# Nanobody substitutions against a bacterial DUF4286 protein

A tryptophan, the only one in this bacterial DUF4286 domain-containing protein, sits on a helix in the site the nanobody faces. Around it lie charged and nonpolar helical residues, with a strand nearby. The structures and binding effects described here may be plausible, but all are computed rather than measured.

Target sequence: MATVLFMVKASIPKEKEEAFNRWYDEVHVPMFLQFNGAVSARRYKAILGEDKYQYLAMYELKDEATFQKLMDSDHFKALKADYDAKFGSVSERARVAYVQVFP

Starting nanobody: QVQLQESGGGLVQPGGSLRLSCAASGFTFSRYFMYWVRQAPEKGLEWVSTIGLDNDDTYYKDSVKGRFTVSRDNAKNTLYLQMNSLKPEDAAQYYCAKLKPIPRGAALRGGDFLYRGQGTQVTVSS

Numbering runs sequentially along each chain. All substitutions are in the binder, whose three binding loops are CDR1, CDR2 and CDR3.

## Leu99Lys and Ala106Gln

Q: Do Leu99Lys and Ala106Gln help or hurt?

A: They help predicted binding, and this candidate becomes the running best. In CDR3, Lys99 trades leucine's contact with target Pro30 for a salt bridge to Glu26 and a hydrogen bond to the Asp25 backbone. Binder Leu53 leaves target Arg22, and position 106 still only grazes target Arg42. Charge pairing may explain the gain, though neither substitution is tested alone.

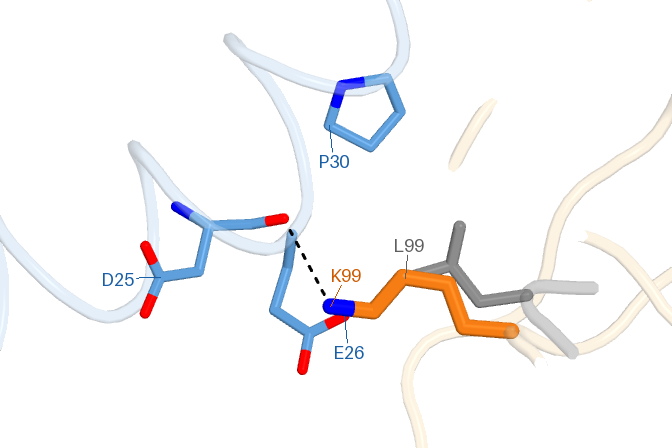
Leu99Lys, old side chain gray and new orange, with target Asp25, Glu26 and Pro30 in blue. The close-ups each come from a single predicted structure, whose polar contacts are dashed; the text goes by what most predictions agree on, which may be fewer bonds.

## Phe33Trp, Tyr35Asn and Ala107Trp

Q: Is binding impaired by Phe33Trp, Tyr35Asn and Ala107Trp?

A: Yes, predicted binding is severely impaired. The candidate cannot be placed reliably, so its contacts are unknown. It does give up Tyr35, which hydrogen-bonds to target Glu26 in the running best.

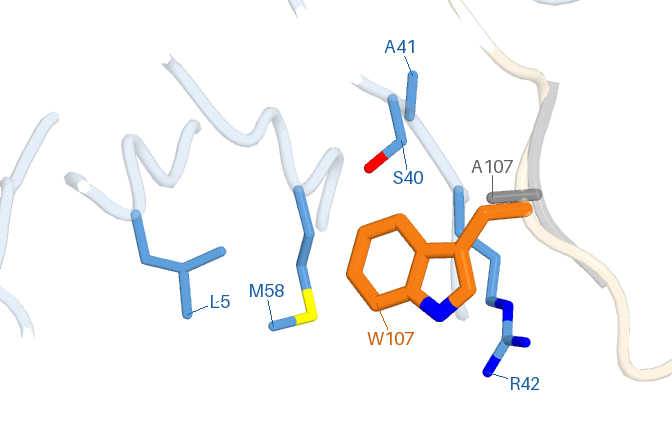
Ala107Trp beside target Ser40, Ala41 and Arg42.

## Arg109Leu and Phe113Trp

Q: Do Arg109Leu and Phe113Trp raise binding?

A: They don't; they lower it in the prediction. Position 109 stays peripheral, and Trp113 meets target Pro30 and Leu33 just as phenylalanine does. The contacts leave the decline unexplained.

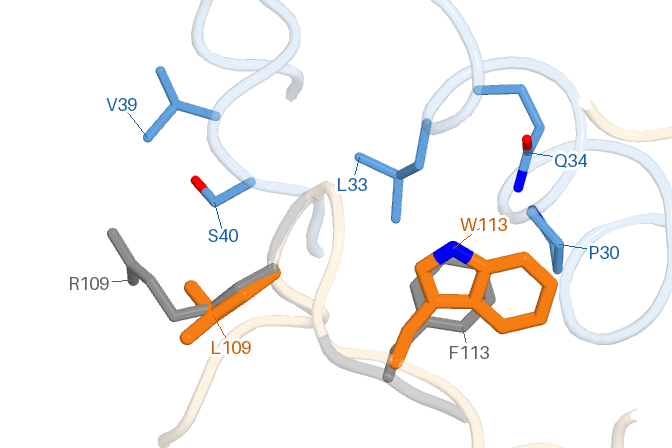
Phe113Trp and Arg109Leu near target Pro30, Leu33, Val39 and Ser40.

## Gly105Ile and Phe113Met

Q: Do Gly105Ile and Phe113Met make the association less stable?

A: Yes, the modelled association is far less stable. Ile105 keeps the backbone hydrogen bond to target Arg42, but Met113 loses target Leu33, and binder Gly110 loses its backbone bond to target Val39. New contacts at target Arg22 apparently cannot offset a loosened CDR3.

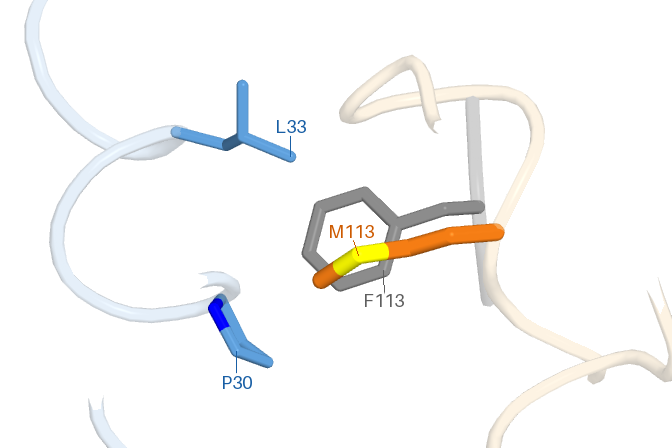
Phe113Met with target Pro30 and Leu33.

## Tyr59Arg

Q: Does Tyr59Arg retain, exceed or fall short of the binding of the running best?

A: It is predicted to fall short. In CDR2, Tyr59 lies against target Trp23, Val27 and Lys86, hydrogen-bonding to the last. Arginine gains a salt bridge to target Asp82, but abandons Trp23 and brings positive charge near Lys86, probably a poor trade.

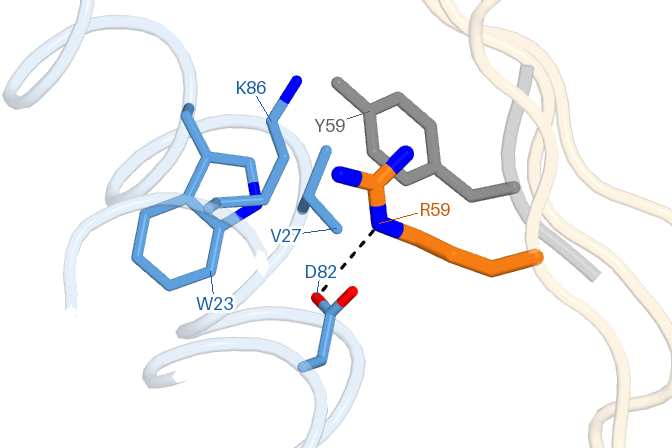
Tyr59Arg among target Trp23, Val27, Asp82 and Lys86.

## Phe33Tyr

Q: Does Phe33Tyr help or hurt?

A: Neither: computed binding is about the same, and the running best stands. Both rings rest on target Arg22, Glu26 and Val27, and the added hydroxyl finds no partner on the target. Binder Tyr35 loses its packing against target Glu26.

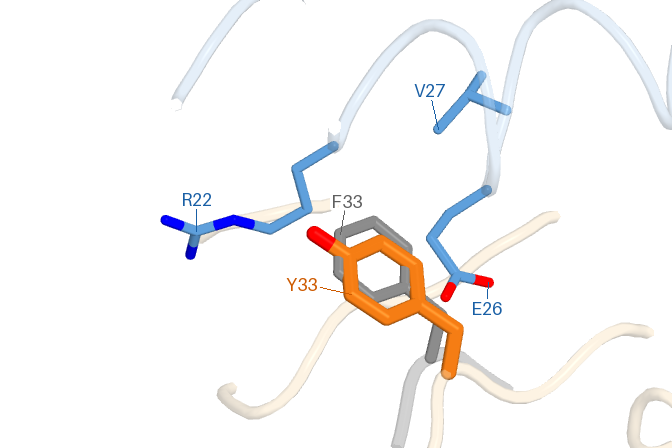
Phe33Tyr against target Arg22, Glu26 and Val27.

## Gly110Ala

Q: Is binding impaired by Gly110Ala?

A: Not at all; predicted binding is enhanced, and alanine is carried forward. The backbone hydrogen bond to target Val39 persists, while the new methyl group nestles against Leu33 and Val39. It probably fills a small nonpolar space, and may also stiffen the loop.

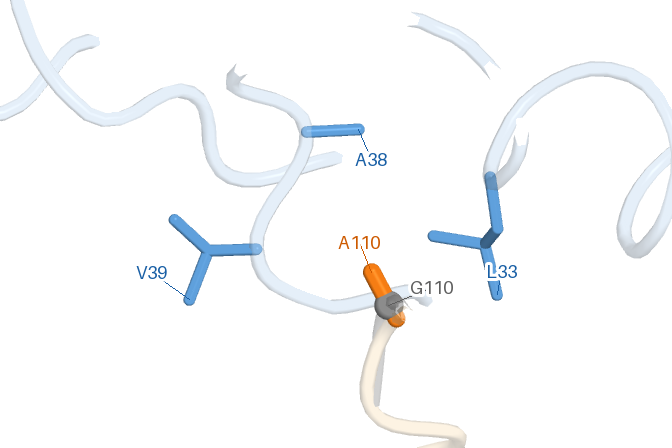
Gly110Ala beside target Leu33, Ala38 and Val39.

## Ala110Phe and Phe113Arg

Q: Do Ala110Phe and Phe113Arg destabilize the association?

A: Yes, it is expected to be much less stable. Phe110 reaches target Leu33 and Gln34 but forfeits the Val39 backbone bond, while Arg113 lets go of target Pro30 and Leu33. Crowding and lost nonpolar contact could both contribute.

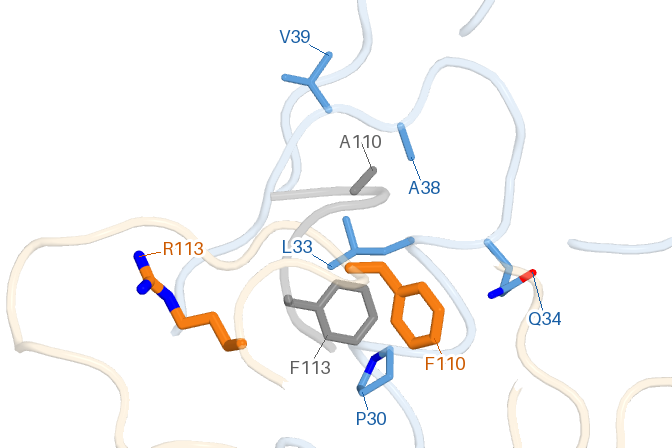
Ala110Phe and Phe113Arg near target Pro30, Leu33, Gln34 and Val39.

## Asp57Trp and Lys99His

Q: How does the candidate with Asp57Trp and Lys99His compare with the running best?

A: Its predicted binding falls far short. It replaces Lys99, the salt-bridge partner of target Glu26, and enlarges a residue near target Lys86. No trustworthy arrangement emerges, so the cause is uncertain.

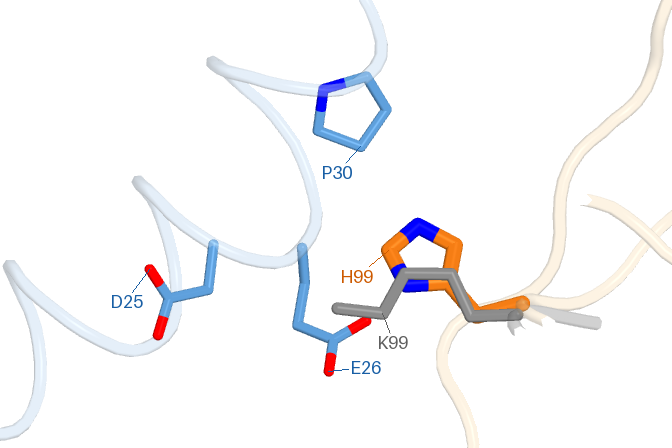
Lys99His with target Asp25, Glu26 and Pro30.

## Lys99Phe and Ala110Gly

Q: Do Lys99Phe and Ala110Gly help or hurt?

A: They hurt computed binding badly. The pair removes both the charge facing target Glu26 and the useful methyl against target Leu33 and Val39. Either loss may matter, but the complex is too uncertain to read.

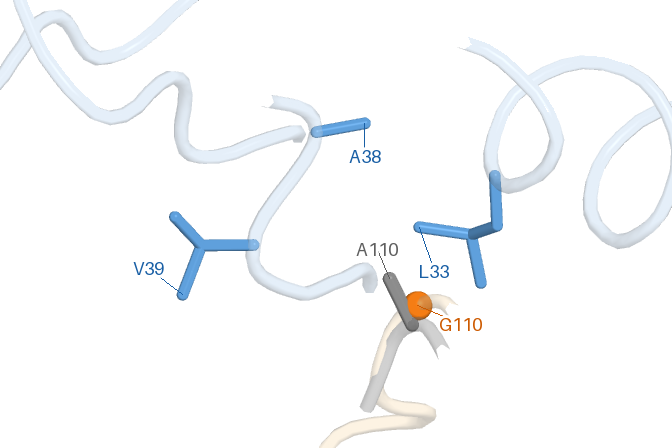
Ala110Gly near target Leu33, Ala38 and Val39.

## Gly52Glu and Lys99Leu

Q: Is binding impaired by Gly52Glu and Lys99Leu?

A: No, it is predicted to improve, and both enter the running best. Where glycine makes no lasting contact, Glu52 touches target Val27 and forms a salt bridge with Lys86. Leu99 gives up lysine's polar bonds and simply leans on target Glu26, whose side chain also loses its hydrogen bond from binder Tyr35. The new CDR2 charge pair plausibly outweighs these losses, though it is not isolated.

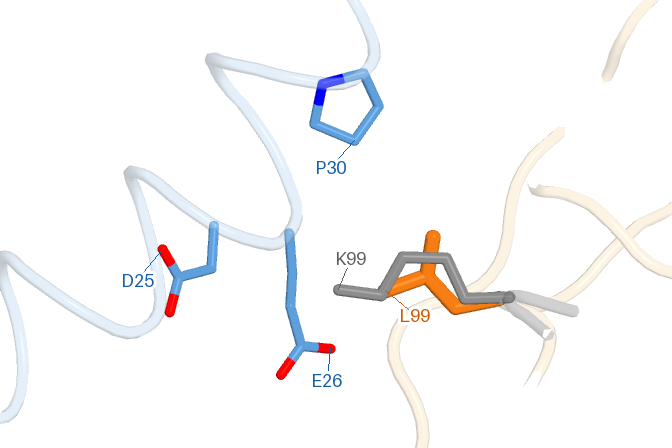
Lys99Leu beside target Asp25, Glu26 and Pro30.

## Arg31His, Phe33Tyr and Tyr59Pro

Q: Do Arg31His, Phe33Tyr and Tyr59Pro raise binding?

A: They don't; modelled binding drops sharply. Positions 31 and 33 keep their contacts, but Pro59 lacks tyrosine's hydrogen bonds to target Trp23 and Lys86, and binder Trp47 loses its bond to target Gln34. Proline is the likeliest cause, especially as Phe33Tyr alone is neutral.

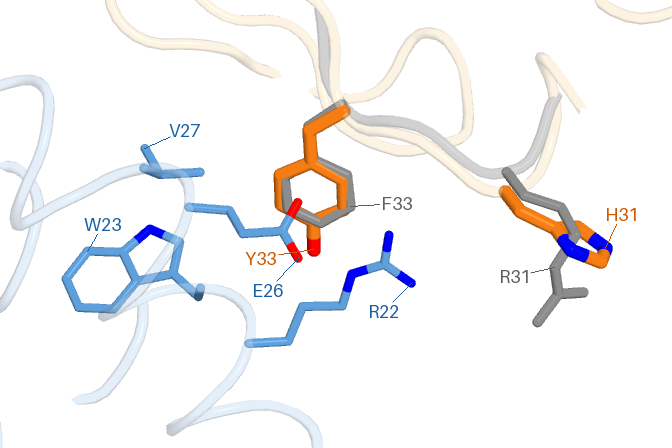
Phe33Tyr and Arg31His near target Arg22, Trp23, Glu26 and Val27.

## Leu53Phe and Ala110Asn

Q: Do Leu53Phe and Ala110Asn make the association less stable?

A: Yes, predicted stability is much lower. Phe53 stays on target Arg22, while Asn110 keeps the bond to target Val39 and adds hydrogen bonds to the Leu33 and Ala38 backbones. It no longer packs against Leu33, however, and burying a polar amide may cost more than those bonds repay.

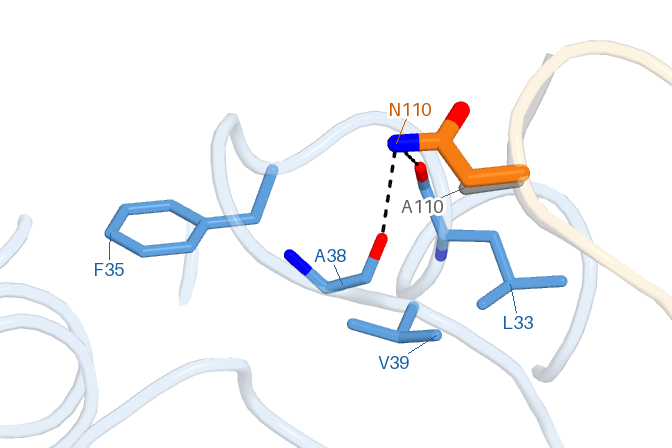
Ala110Asn among target Leu33, Phe35, Ala38 and Val39.

## Arg31Lys, Leu99Arg and Ala110Ile

Q: With Arg31Lys, Leu99Arg and Ala110Ile, does binding match, exceed or trail that of the running best?

A: It is computed to trail by a wide margin. Lys31 preserves the backbone bond to target Arg22, and Arg99 gains a hydrogen bond to the target Asp25 backbone. But Ile110 loses target Val39 and binder Phe113 slips off target Leu33, suggesting that a branched side chain at 110 displaces the loop.

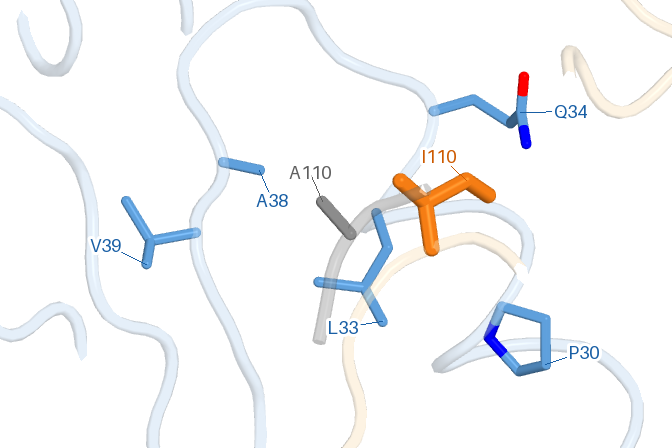
Ala110Ile with target Pro30, Leu33, Gln34 and Val39.

## Tyr35Leu and Ala107Gly

Q: Do Tyr35Leu and Ala107Gly help or hurt?

A: They greatly hurt predicted binding. Leu35 loses tyrosine's hold on target Glu26 and Pro30, Gly107 only brushes target Arg42, and binder Ala110 parts from target Leu33. Both shortened side chains probably leave gaps, despite a new backbone bond from binder Gln106 to Arg42.

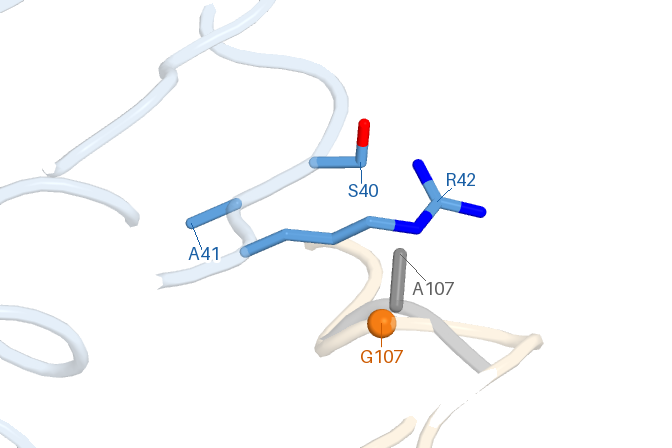
Ala107Gly beside target Ser40, Ala41 and Arg42.

## Phe33Tyr, Ala107Pro and Leu108Met

Q: Is binding impaired by Phe33Tyr, Ala107Pro and Leu108Met?

A: Not at all; modelled binding is enhanced, and all three are kept. Pro107 adds target Ser40 to its Arg42 contact. Met108 reaches target Pro30 while retaining Leu33 and the backbone bond to Ala41. Contacts at position 33 are unchanged, so fuller CDR3 packing is the likely explanation.

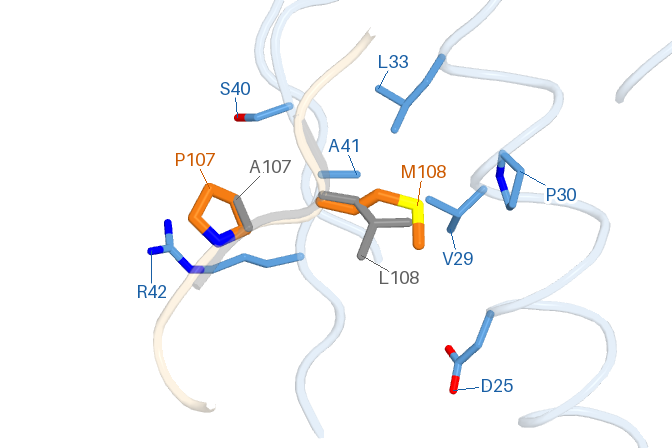
Leu108Met and Ala107Pro with target Pro30, Leu33, Ser40, Ala41 and Arg42.

## Tyr35Asn and Gly105Asn

Q: Do Tyr35Asn and Gly105Asn raise binding?

A: No, they are expected to lower it. Asn105 maintains the backbone bond to target Arg42, but Asn35 loses the hydrogen bond to the target Glu26 backbone. Asparagine is polar, yet seems too short to stand in for tyrosine.

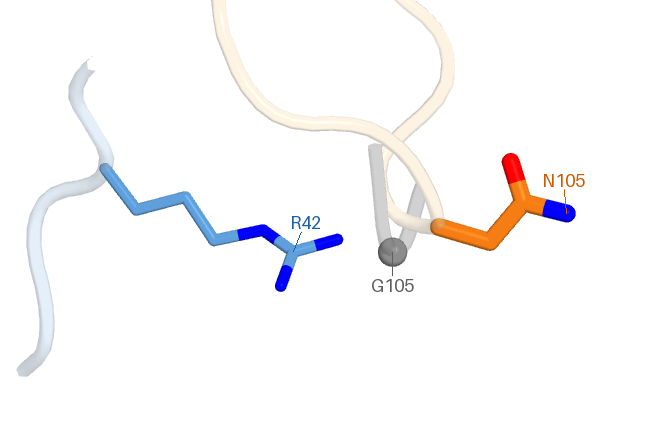
Gly105Asn next to target Arg42.

## Tyr33Ile, Pro107Glu and Ala110Arg

Q: Do Tyr33Ile, Pro107Glu and Ala110Arg destabilize the association?

A: Yes, computed stability falls steeply. Ile33 loses target Arg22, yet Glu107 gains a salt bridge to target Arg42, and Arg110 bonds to the target backbone from Leu33 to Phe35. The contacts alone do not explain so large a drop; stripping water from the new charges may contribute.

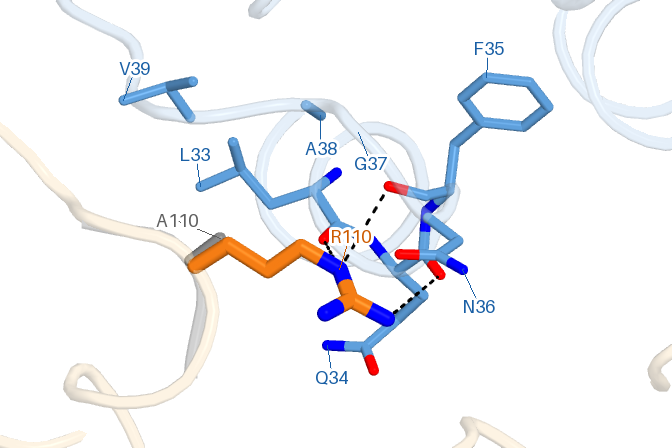
Ala110Arg along the target stretch from Leu33 to Val39.

## Tyr33Gln, Leu99Arg and Ala110Ile

Q: Does the candidate with Tyr33Gln, Leu99Arg and Ala110Ile retain, exceed or fall short of the binding of the running best?

A: It is predicted to fall far short. No dependable complex is available to show why. Losing the ring against target Arg22, Glu26 and Val27 and crowding binder position 110 are both possible reasons.

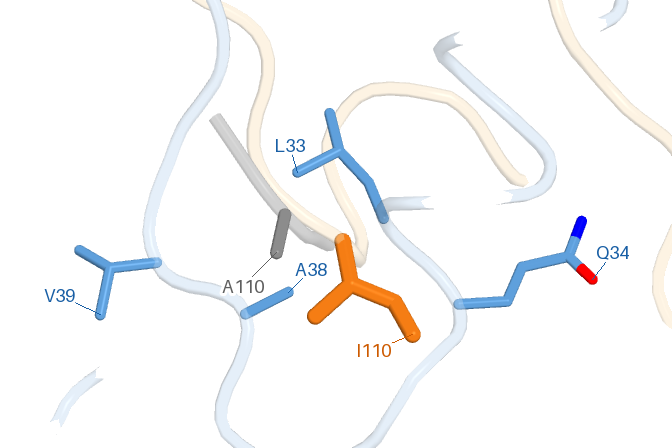
Ala110Ile near target Leu33, Gln34, Ala38 and Val39.

## The resulting design

The overall best carries Phe33Tyr, Gly52Glu, Ala106Gln, Ala107Pro, Leu108Met and Gly110Ala, with position 99 back at leucine. Its predicted binding is far better than that of the start, and its interface is modelled with confidence.

Final sequence: QVQLQESGGGLVQPGGSLRLSCAASGFTFSRYYMYWVRQAPEKGLEWVSTIELDNDDTYYKDSVKGRFTVSRDNAKNTLYLQMNSLKPEDAAQYYCAKLKPIPRGQPMRAGDFLYRGQGTQVTVSS

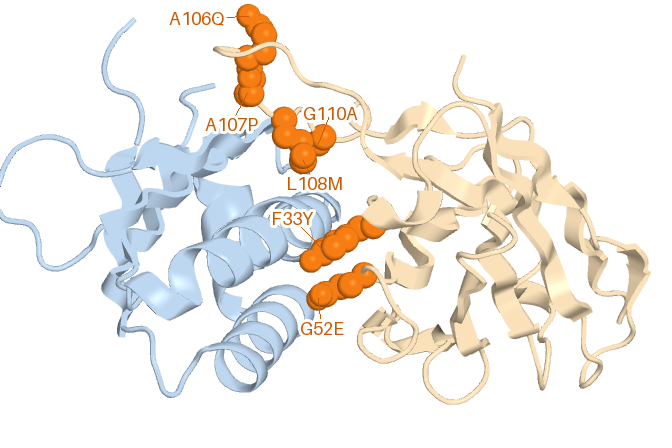
The whole complex, target pale blue and binder pale orange, with side chains that differ from the start as orange spheres.

## What this target wants

Along the target's helices, the predictions favor aromatic binder residues: phenylalanine or tyrosine at 33 over Arg22, Glu26 and Val27, Tyr35 reaching the Glu26 backbone, and Tyr59 bonding to Trp23 and Lys86. Framework Trp47, never varied, covers target Met31 and Gln34. Acidic binder residues at 52 and 57 complement target Lys86, and leucine or lysine can serve at 99.

Along the strand, they favor CDR3 backbone bonds from positions 105, 108 and 110 to target Arg42, Ala41 and Val39, supported by nonpolar packing from binder Pro107, Met108 and Phe113. The clearest single preference is alanine at 110.

They disfavor arginine at 59, close to target Lys86. Anything larger than alanine at 110, a shorter side chain at 35 and replacements for Phe113 also fare poorly, though always in combination with other substitutions. Extra hydrogen bonds and salt bridges do not by themselves ensure better predicted binding.